# Designing a minibinder against a nitrite reductase small subunit

The target is the small subunit of assimilatory nitrite reductase [NAD(P)H] from Planctomycetota, or possibly one domain of it. Its binding site consists mostly of loops, with nonpolar side chains flanked by charged ones.

Target sequence: MSEFETVGKVSDFEENVGQAHPVNGRMVAVFMRNGEFSAIDDLCPHMGASLAEGHVEEDTVTCPWHAWRFCIKDGTWEDNPRVKVDSFEVRVVGEDVQVRVND

Starting minibinder, 74 residues: SNPFVANNMRIMRNMDLPPKLKRLVEELVRARSDEEKIEVLERILEEVDPDDPDYEFPYIVVTDMLEVLREELQ

Predicted complex (target, then binder):
Amino acid sequence: MSEFETVGKVSDFEENVGQAHPVNGRMVAVFMRNGEFSAIDDLCPHMGASLAEGHVEEDTVTCPWHAWRFCIKDGTWEDNPRVKVDSFEVRVVGEDVQVRVND
Amino acid sequence: SNPFVANNMRIMRNMDLPPKLKRLVEELVRARSDEEKIEVLERILEEVDPDDPDYEFPYIVVTDMLEVLREELQ
């Protein structure tokens, strides 16, 4: 089981604005909504666009290149929930936002 | 190994695919070279109907993976 890694301070995150962070060899898109943090794979399955750069509305991020939509909490594709990008565990310790990406 | 290709192989492996496609995805995961991956991806593409909603995701991402891998070999 891999360790949690700090990706930033709570104050570094804005409502509905994603941030991409490398964690344990993967790029992770981190989002904050209503004081809650979530993390999914940053790499959109369609051509590899950064999901962190996508538009967030409610709990859905829209990929900037081809408008595929994913749930920011569990990574499910809106069009077919049998398709998911990975989601990752996120926690807040003090002021630190931390993500764990298991091998 | 290309992260885009590896990531999409992981996603497809986790999908509930028909048995024939599931076996081809496992063959794709076992492929040792990009040339072998291309060969398996071409066989997967032959089994997907682009007009079937159940195959939309595999059709799109297999096509994209082929483009990436072929370009890298050029």

Target Pro45 is the hub of the starting interface, touched by binder Phe4, Asn8 and Ile11 from helix 1 and by Phe57 and Val61 from helix 4. Helix 4 also meets target His46, Met47, Trp68 and Trp77, while target Arg26 and Arg82 offer polar contacts.

All structures and binding outcomes here are predictions, obtained by evaluating computer-modelled interfaces rather than by measurement. Each round alters the template, meaning the best design so far, and is compared with it.

## Round 1: Asn7Gln

Asn7Gln, in helix 1, ranks higher than the starting design. Asn7 hydrogen-bonds to target Arg26, whereas Gln7 bonds to the backbone of target Leu43. Glutamine carries the same amide on a longer arm, which plausibly lets it reach a backbone partner, generally less mobile than an arginine side chain. Gln7 enters the template.

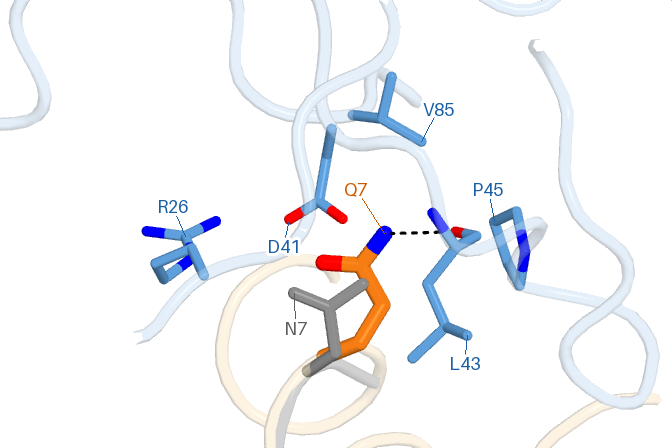
Asn7Gln, with the old side chain in gray, the new one in orange, and target Arg26, Asp41, Leu43, Pro45 and Val85 in blue. These views use one predicted model apiece and draw its polar contacts as dashes; the text follows the consensus of the predictions, so the two can differ.

## Round 2: Met9Glu, Met15Ile, Arg32Glu

Met9Glu in helix 1, with the loop substitutions Met15Ile and Arg32Glu, is disfavored by the calculation. Of the original residues, only Met15 consistently touches the target, at Val83. Branched isoleucine may fit there less well than flexible methionine, but the variant cannot be placed reliably on the target, so the cause is uncertain. The template stands.

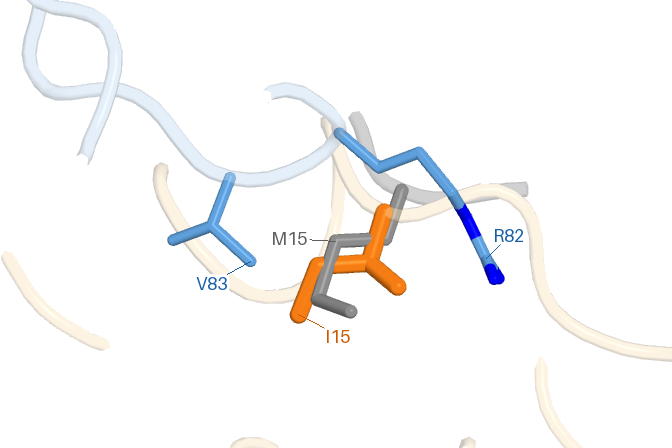
Met15Ile beside target Arg82 and Val83.

## Round 3: Phe4Val, Asp34Tyr

Phe4Val in helix 1 and Asp34Tyr in helix 3 leave the ranking about unchanged. Phe4 lies against target Pro45, His46 and Met47; the smaller valine keeps only Met47, while binder Gln7 gains contact with target Pro45. Position 34 has no lasting target partner in either form. The aromatic ring at position 4 appears dispensable, but neither substitution is adopted here.

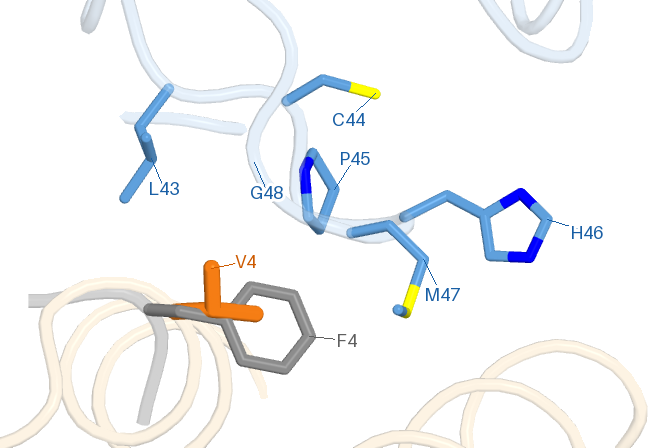
Phe4Val beside the target stretch from Leu43 to Gly48.

## Round 4: Phe4Val, Asp16Glu, Tyr59Ser

Together, Phe4Val, Asp16Glu in a loop and Tyr59Ser in helix 4 outperform the template in silico. Val4 trades target Pro45 and His46 for Leu43 and keeps Met47, both suitable neighbors for a small nonpolar group. Position 16 loses its backbone hydrogen bond to target Arg82, position 59 stays out of steady contact, and binder Glu56 approaches the like-charged target Asp79. These contacts do not readily explain the gain. All three substitutions are carried forward.

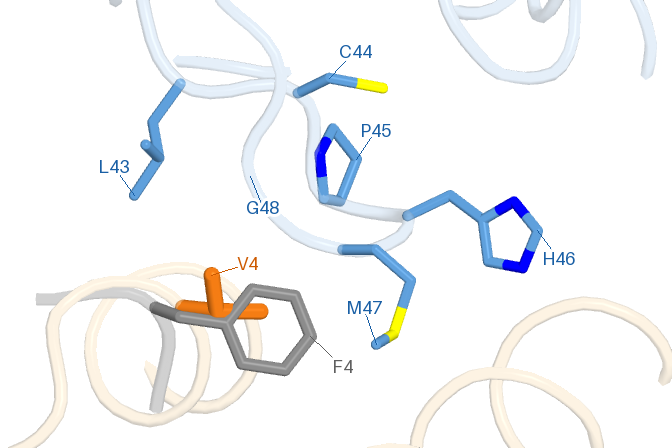
Phe4Val with target residues including Leu43, Pro45, His46 and Met47.

## Round 5: Val4Glu, Gln7Asn, Pro53Glu

Combining Val4Glu, Gln7Asn and the loop substitution Pro53Glu is predicted to weaken binding greatly. No dependable bound arrangement emerges. Glu4 would bring a charge to where valine meets target Leu43 and Met47, and Asn7 reverses the favored change that reached the Leu43 backbone. Either could contribute, as could replacing Pro53, which only grazes target Asn80 but may stiffen its own loop. None is kept.

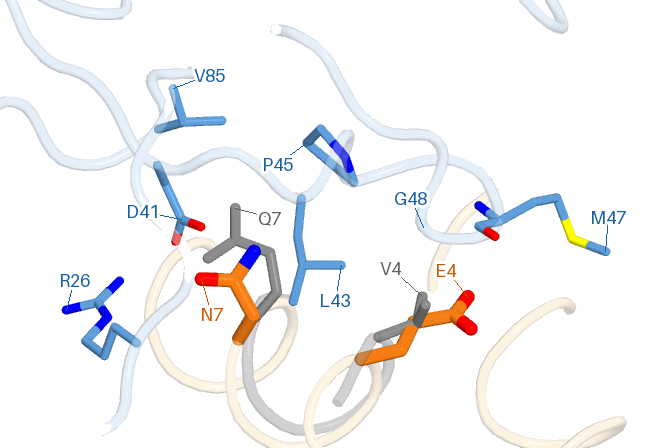
Val4Glu and Gln7Asn near target Arg26, Leu43, Pro45 and Met47.

## Round 6: Met9Glu, Val62Ser

The calculation strongly favors Met9Glu in helix 1 paired with Val62Ser in helix 4. Neither position holds a target contact before or after, although binder Ile60 now rests against target His46. Swapping nonpolar side chains for polar ones may adjust how the helices sit, but the contacts hardly account for so large a gain. Both join the template, and Glu9 is evidently tolerated in this setting despite round 2.

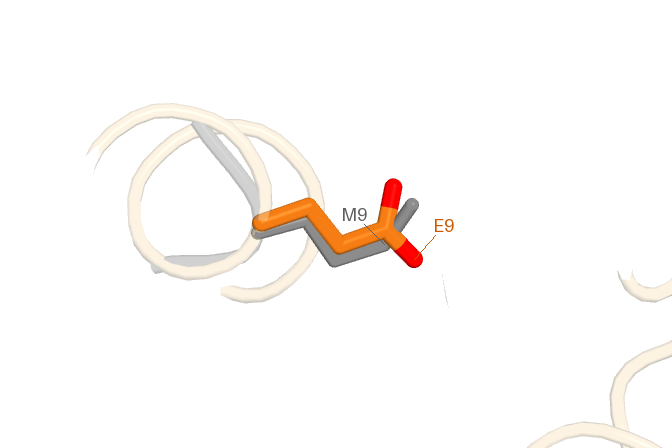
Met9Glu, with no target residue close enough to be drawn.

## Round 7: Met15Ile, Glu72Leu

With Met15Ile and the helix 4 substitution Glu72Leu, the design ranks far lower. Its placement on the target is uncertain, so new contacts cannot be read. In the template, Met15 touches target Val83 and Glu72 has no regular partner. Ile15 has now accompanied an unreliable placement twice, which suggests that methionine's reach matters, though neither round isolates it. The template is unchanged.

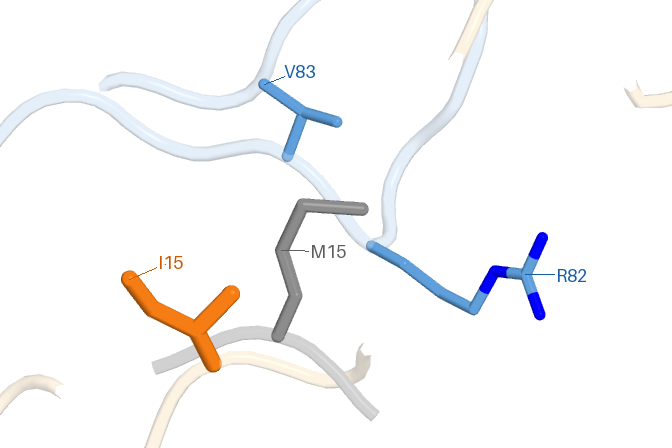
Met15Ile near target Arg82 and Val83, with the variant superimposed on the earlier design's pose.

## Round 8: Arg32Glu, Thr63Asn

Arg32Glu in a loop and Thr63Asn in helix 4 underperform markedly in silico. Neither position engages the target steadily in either form, yet the binder shifts and its Asp54 loses the salt bridge to target Arg82. The effect is presumably indirect: a charge reversal can disturb the binder's own interactions, and asparagine is a poor helix former. Both are discarded.

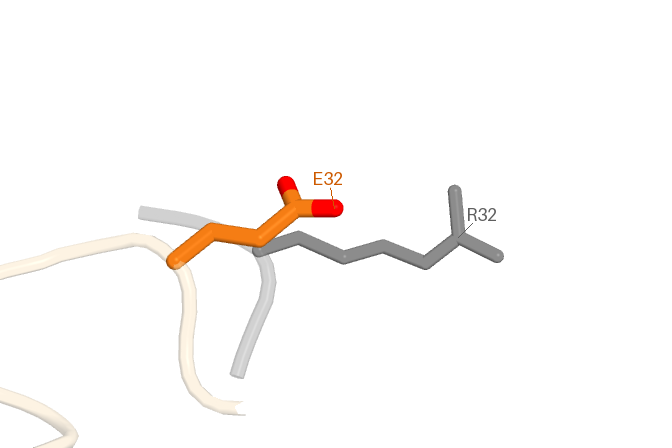
Arg32Glu, with no target residue near enough to appear.

## Round 9: Asp34Tyr, Pro58Leu, Leu66Ile

Asp34Tyr in helix 3, with Pro58Leu and Leu66Ile in helix 4, is predicted to strengthen binding. None of these positions has a persistent target contact before or after. Elsewhere, binder Asp54 and the backbone of Pro53 gain hydrogen bonds to target Asn80, and Asp54 settles against target Arg82. Binder Arg10 loses a salt bridge to target Asp86.

Proline interrupts helical hydrogen bonding, so replacing Pro58 might reposition the start of helix 4, although the credit cannot be assigned to one substitution. All three enter the template.

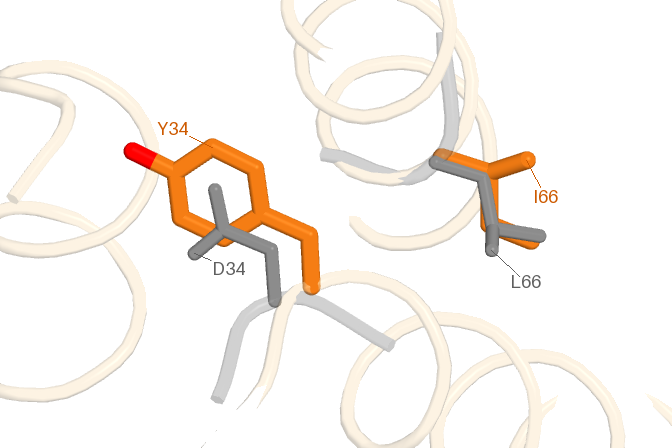
Asp34Tyr and Leu66Ile, with no target residue close enough to be shown.

## Round 10: Asn8Ser, Glu56Lys, Asp64Asn

The variant carrying Asn8Ser in helix 1 and Glu56Lys and Asp64Asn in helix 4 ranks lower. Asn8 hydrogen-bonds to the backbone of target Pro45, which the shorter serine merely brushes. Asn64 keeps contact with target Met47, but its hydrogen bond to target His46 now goes to the backbone. Lys56 stays against target Trp77 and turns the like-charge pairing with Asp79 into a salt bridge.

That attractive pairing apparently cannot offset the other changes, which include rearranged contacts between binder Pro53 and Asp54 and target Asn80 and Arg82. The template is retained.

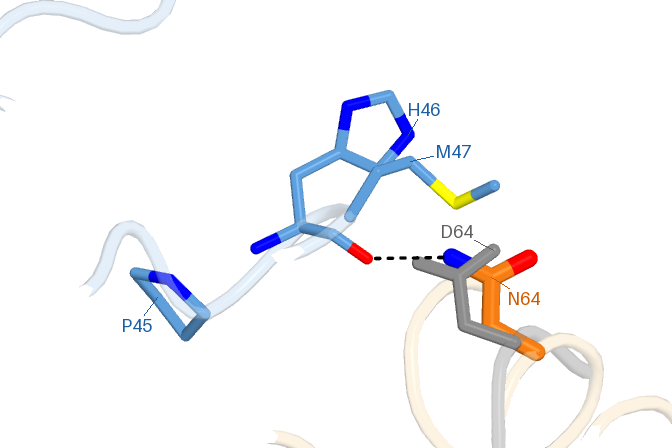
Asp64Asn beside target Pro45, His46 and Met47.

## Round 11: Gln7Arg, Asp54Val, Phe57Ile

Gln7Arg, together with Asp54Val and Phe57Ile in helix 4, is heavily disfavored by the calculation. The modelled complex is too uncertain to interpret, but the template shows what is at stake. Gln7 bonds to target Leu43, Asp54 pairs with target Asn80 and Arg82, and Phe57 nestles among target Pro45, Trp68, Trp77 and Val83. Valine cannot form a salt bridge, and isoleucine probably cannot span the same surface as an aromatic ring. Nothing is carried forward.

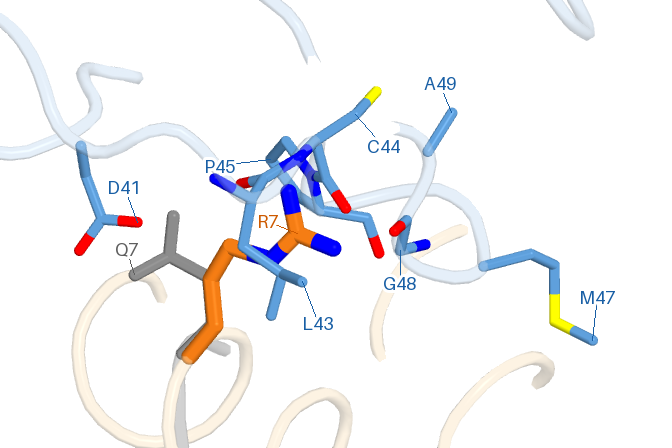
Gln7Arg near target Asp41, Leu43, Pro45 and Met47, with the variant overlaid on the earlier design's pose.

## Round 12: Pro3Phe, Asp54Trp

Pro3Phe in helix 1 and Asp54Trp are predicted to weaken binding substantially. Position 3 only skims target Leu43 either way. Trp54 gives up aspartate's hydrogen bond to target Asn80 and salt bridge to Arg82, the likeliest source of the decline. Binder Pro53 moves against that arginine, but Glu16 loses the backbone bond it makes to it in the current template, and binder Val61 leaves target Pro45. The pair is dropped.

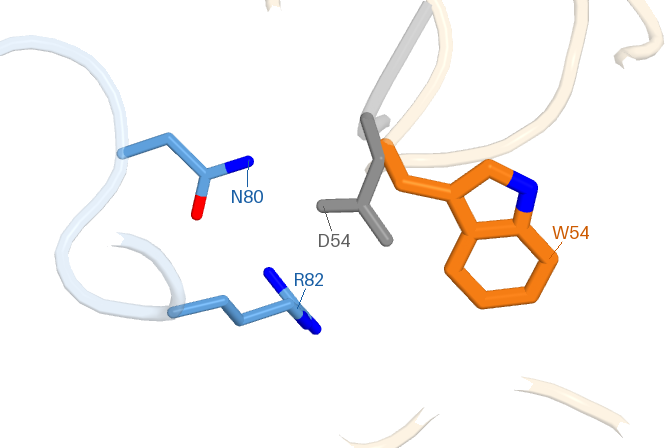
Asp54Trp beside target Asn80 and Arg82.

## Round 13: Asn8Leu, Glu16Met, Asp64Ser

Asn8Leu, Glu16Met and Asp64Ser together rank far below the template. Leu8 still touches target Pro45, but its side chain cannot hydrogen-bond. Met16 loses the backbone bond to target Arg82, and Ser64 scarcely reaches target His46 and Met47. Binder Glu56 and Val61 also withdraw from target Trp77 and Pro45, respectively. These losses seem to outweigh a restored salt bridge from binder Arg10 to target Asp86, and the template stays.

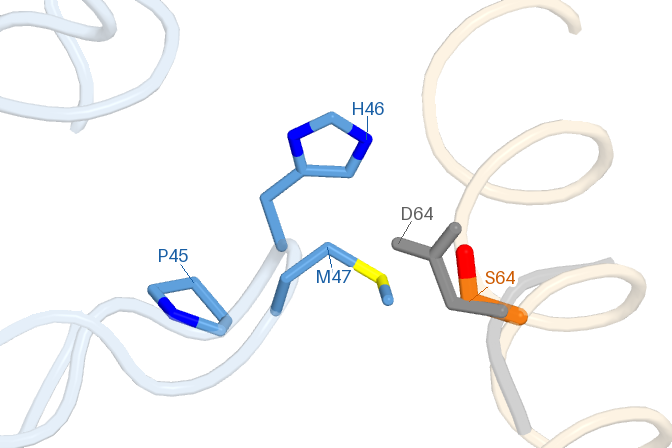
Asp64Ser beside target Pro45, His46 and Met47.

## Round 14: Pro3Ile, Glu16Tyr, Asp54Trp

In silico, Pro3Ile with Glu16Tyr and Asp54Trp underperforms by a wide margin. Ile3 makes fuller contact with target Leu43, but Tyr16 and Trp54 both lose target Arg82, and Trp54 only brushes Asn80. Binder Pro53 again meets the arginine, while Val61 and Val68 part from target Pro45 and Met47, respectively. Added bulk appears to be a poor replacement for the polar contacts here. None of the substitutions is adopted.

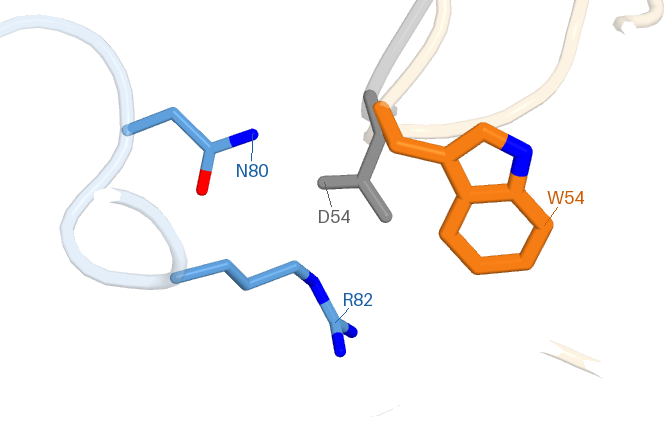
Asp54Trp shown with target Asn80 and Arg82.

## Round 15: Asn8Leu, Asp54Glu

The calculation strongly disfavors Asn8Leu combined with Asp54Glu. Leu8 again touches target Pro45 without the backbone hydrogen bond. Glu54 preserves the salt bridge to target Arg82, but both it and binder Pro53 lose their bonds to target Asn80. Binder Val4 and Glu56 also slip off target Met47 and Trp77, respectively. Keeping the charge is therefore not enough in this pair, though the cost could come from either substitution. The template is kept.

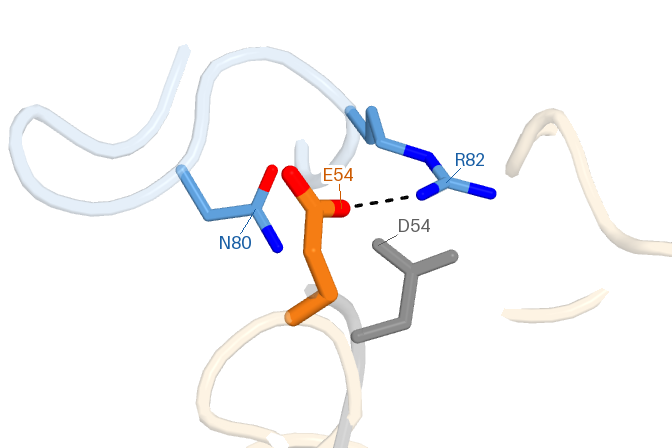
Asp54Glu beside target Asn80 and Arg82.

## Round 16: Arg10Ala, Phe57Leu, Asp64Lys

Arg10Ala in helix 1, with Phe57Leu and Asp64Lys, is predicted to weaken binding sharply. The variant finds no trustworthy position on the target. Alanine cannot reproduce Arg10's salt bridge to target Asp41, although it removes a like charge near target Arg26. Leucine lacks Phe57's broad ring, and lysine reverses the charge facing target His46. Any of these might be responsible, and none is retained.

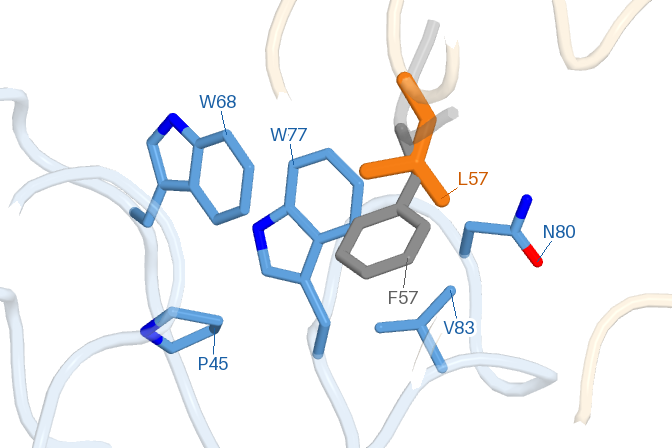
Phe57Leu among target Pro45, Trp68, Trp77, Asn80 and Val83.

## The final design

The best design is the template from round 9, which ranks far higher than the start and has a confidently predicted interface. It carries Phe4Val, Asn7Gln, Met9Glu, Asp16Glu, Asp34Tyr, Pro58Leu, Tyr59Ser, Val62Ser and Leu66Ile.

Final sequence: SNPVVAQNERIMRNMELPPKLKRLVEELVRARSYEEKIEVLERILEEVDPDDPDYEFLSIVSTDMIEVLREELQ

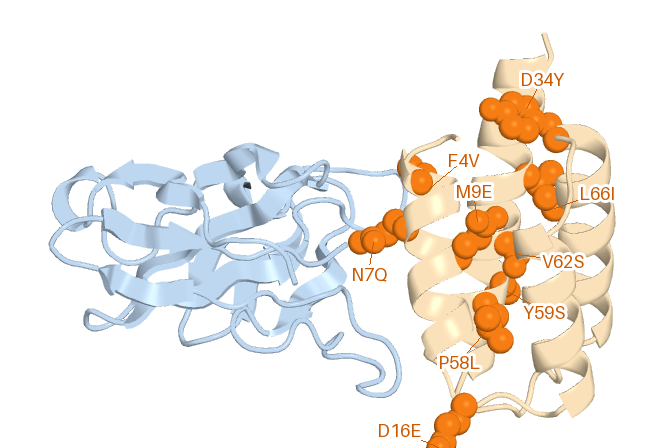
The whole final complex, with the target in pale blue, the binder in pale orange and side chains that differ from the start as orange spheres.

## What this target wants from a binder

The predictions favor nonpolar cover over target Pro45 and its surroundings. Binder Phe57 supplies an aromatic ring against target Pro45, Trp68, Trp77 and Val83, supported by binder Ile11, Ile60, Val61 and a flexible Met15. A small nonpolar residue suffices at binder position 4, which joins Val68 against target Met47.

Around this center, they favor polar side chains of the right length. Binder Gln7 and Asn8 offer amides to the target backbone at Leu43 and Pro45, binder Asp54 meets target Asn80 and Arg82, binder Asp64 meets target His46, and binder Arg10 pairs with target Asp41. Only Gln7 is tested alone, so the other preferences are inferred from combinations and contacts. Positions outside the interface deserve attention too, since the largest predicted step up comes from Glu9 with Ser62.

The lower-ranked combinations suggest avoiding a negative charge at binder position 4, isoleucine at 15, glutamate at 32, an aliphatic residue at 57, and replacements for Asn8, Asp54 or Asp64, even ones that look conservative.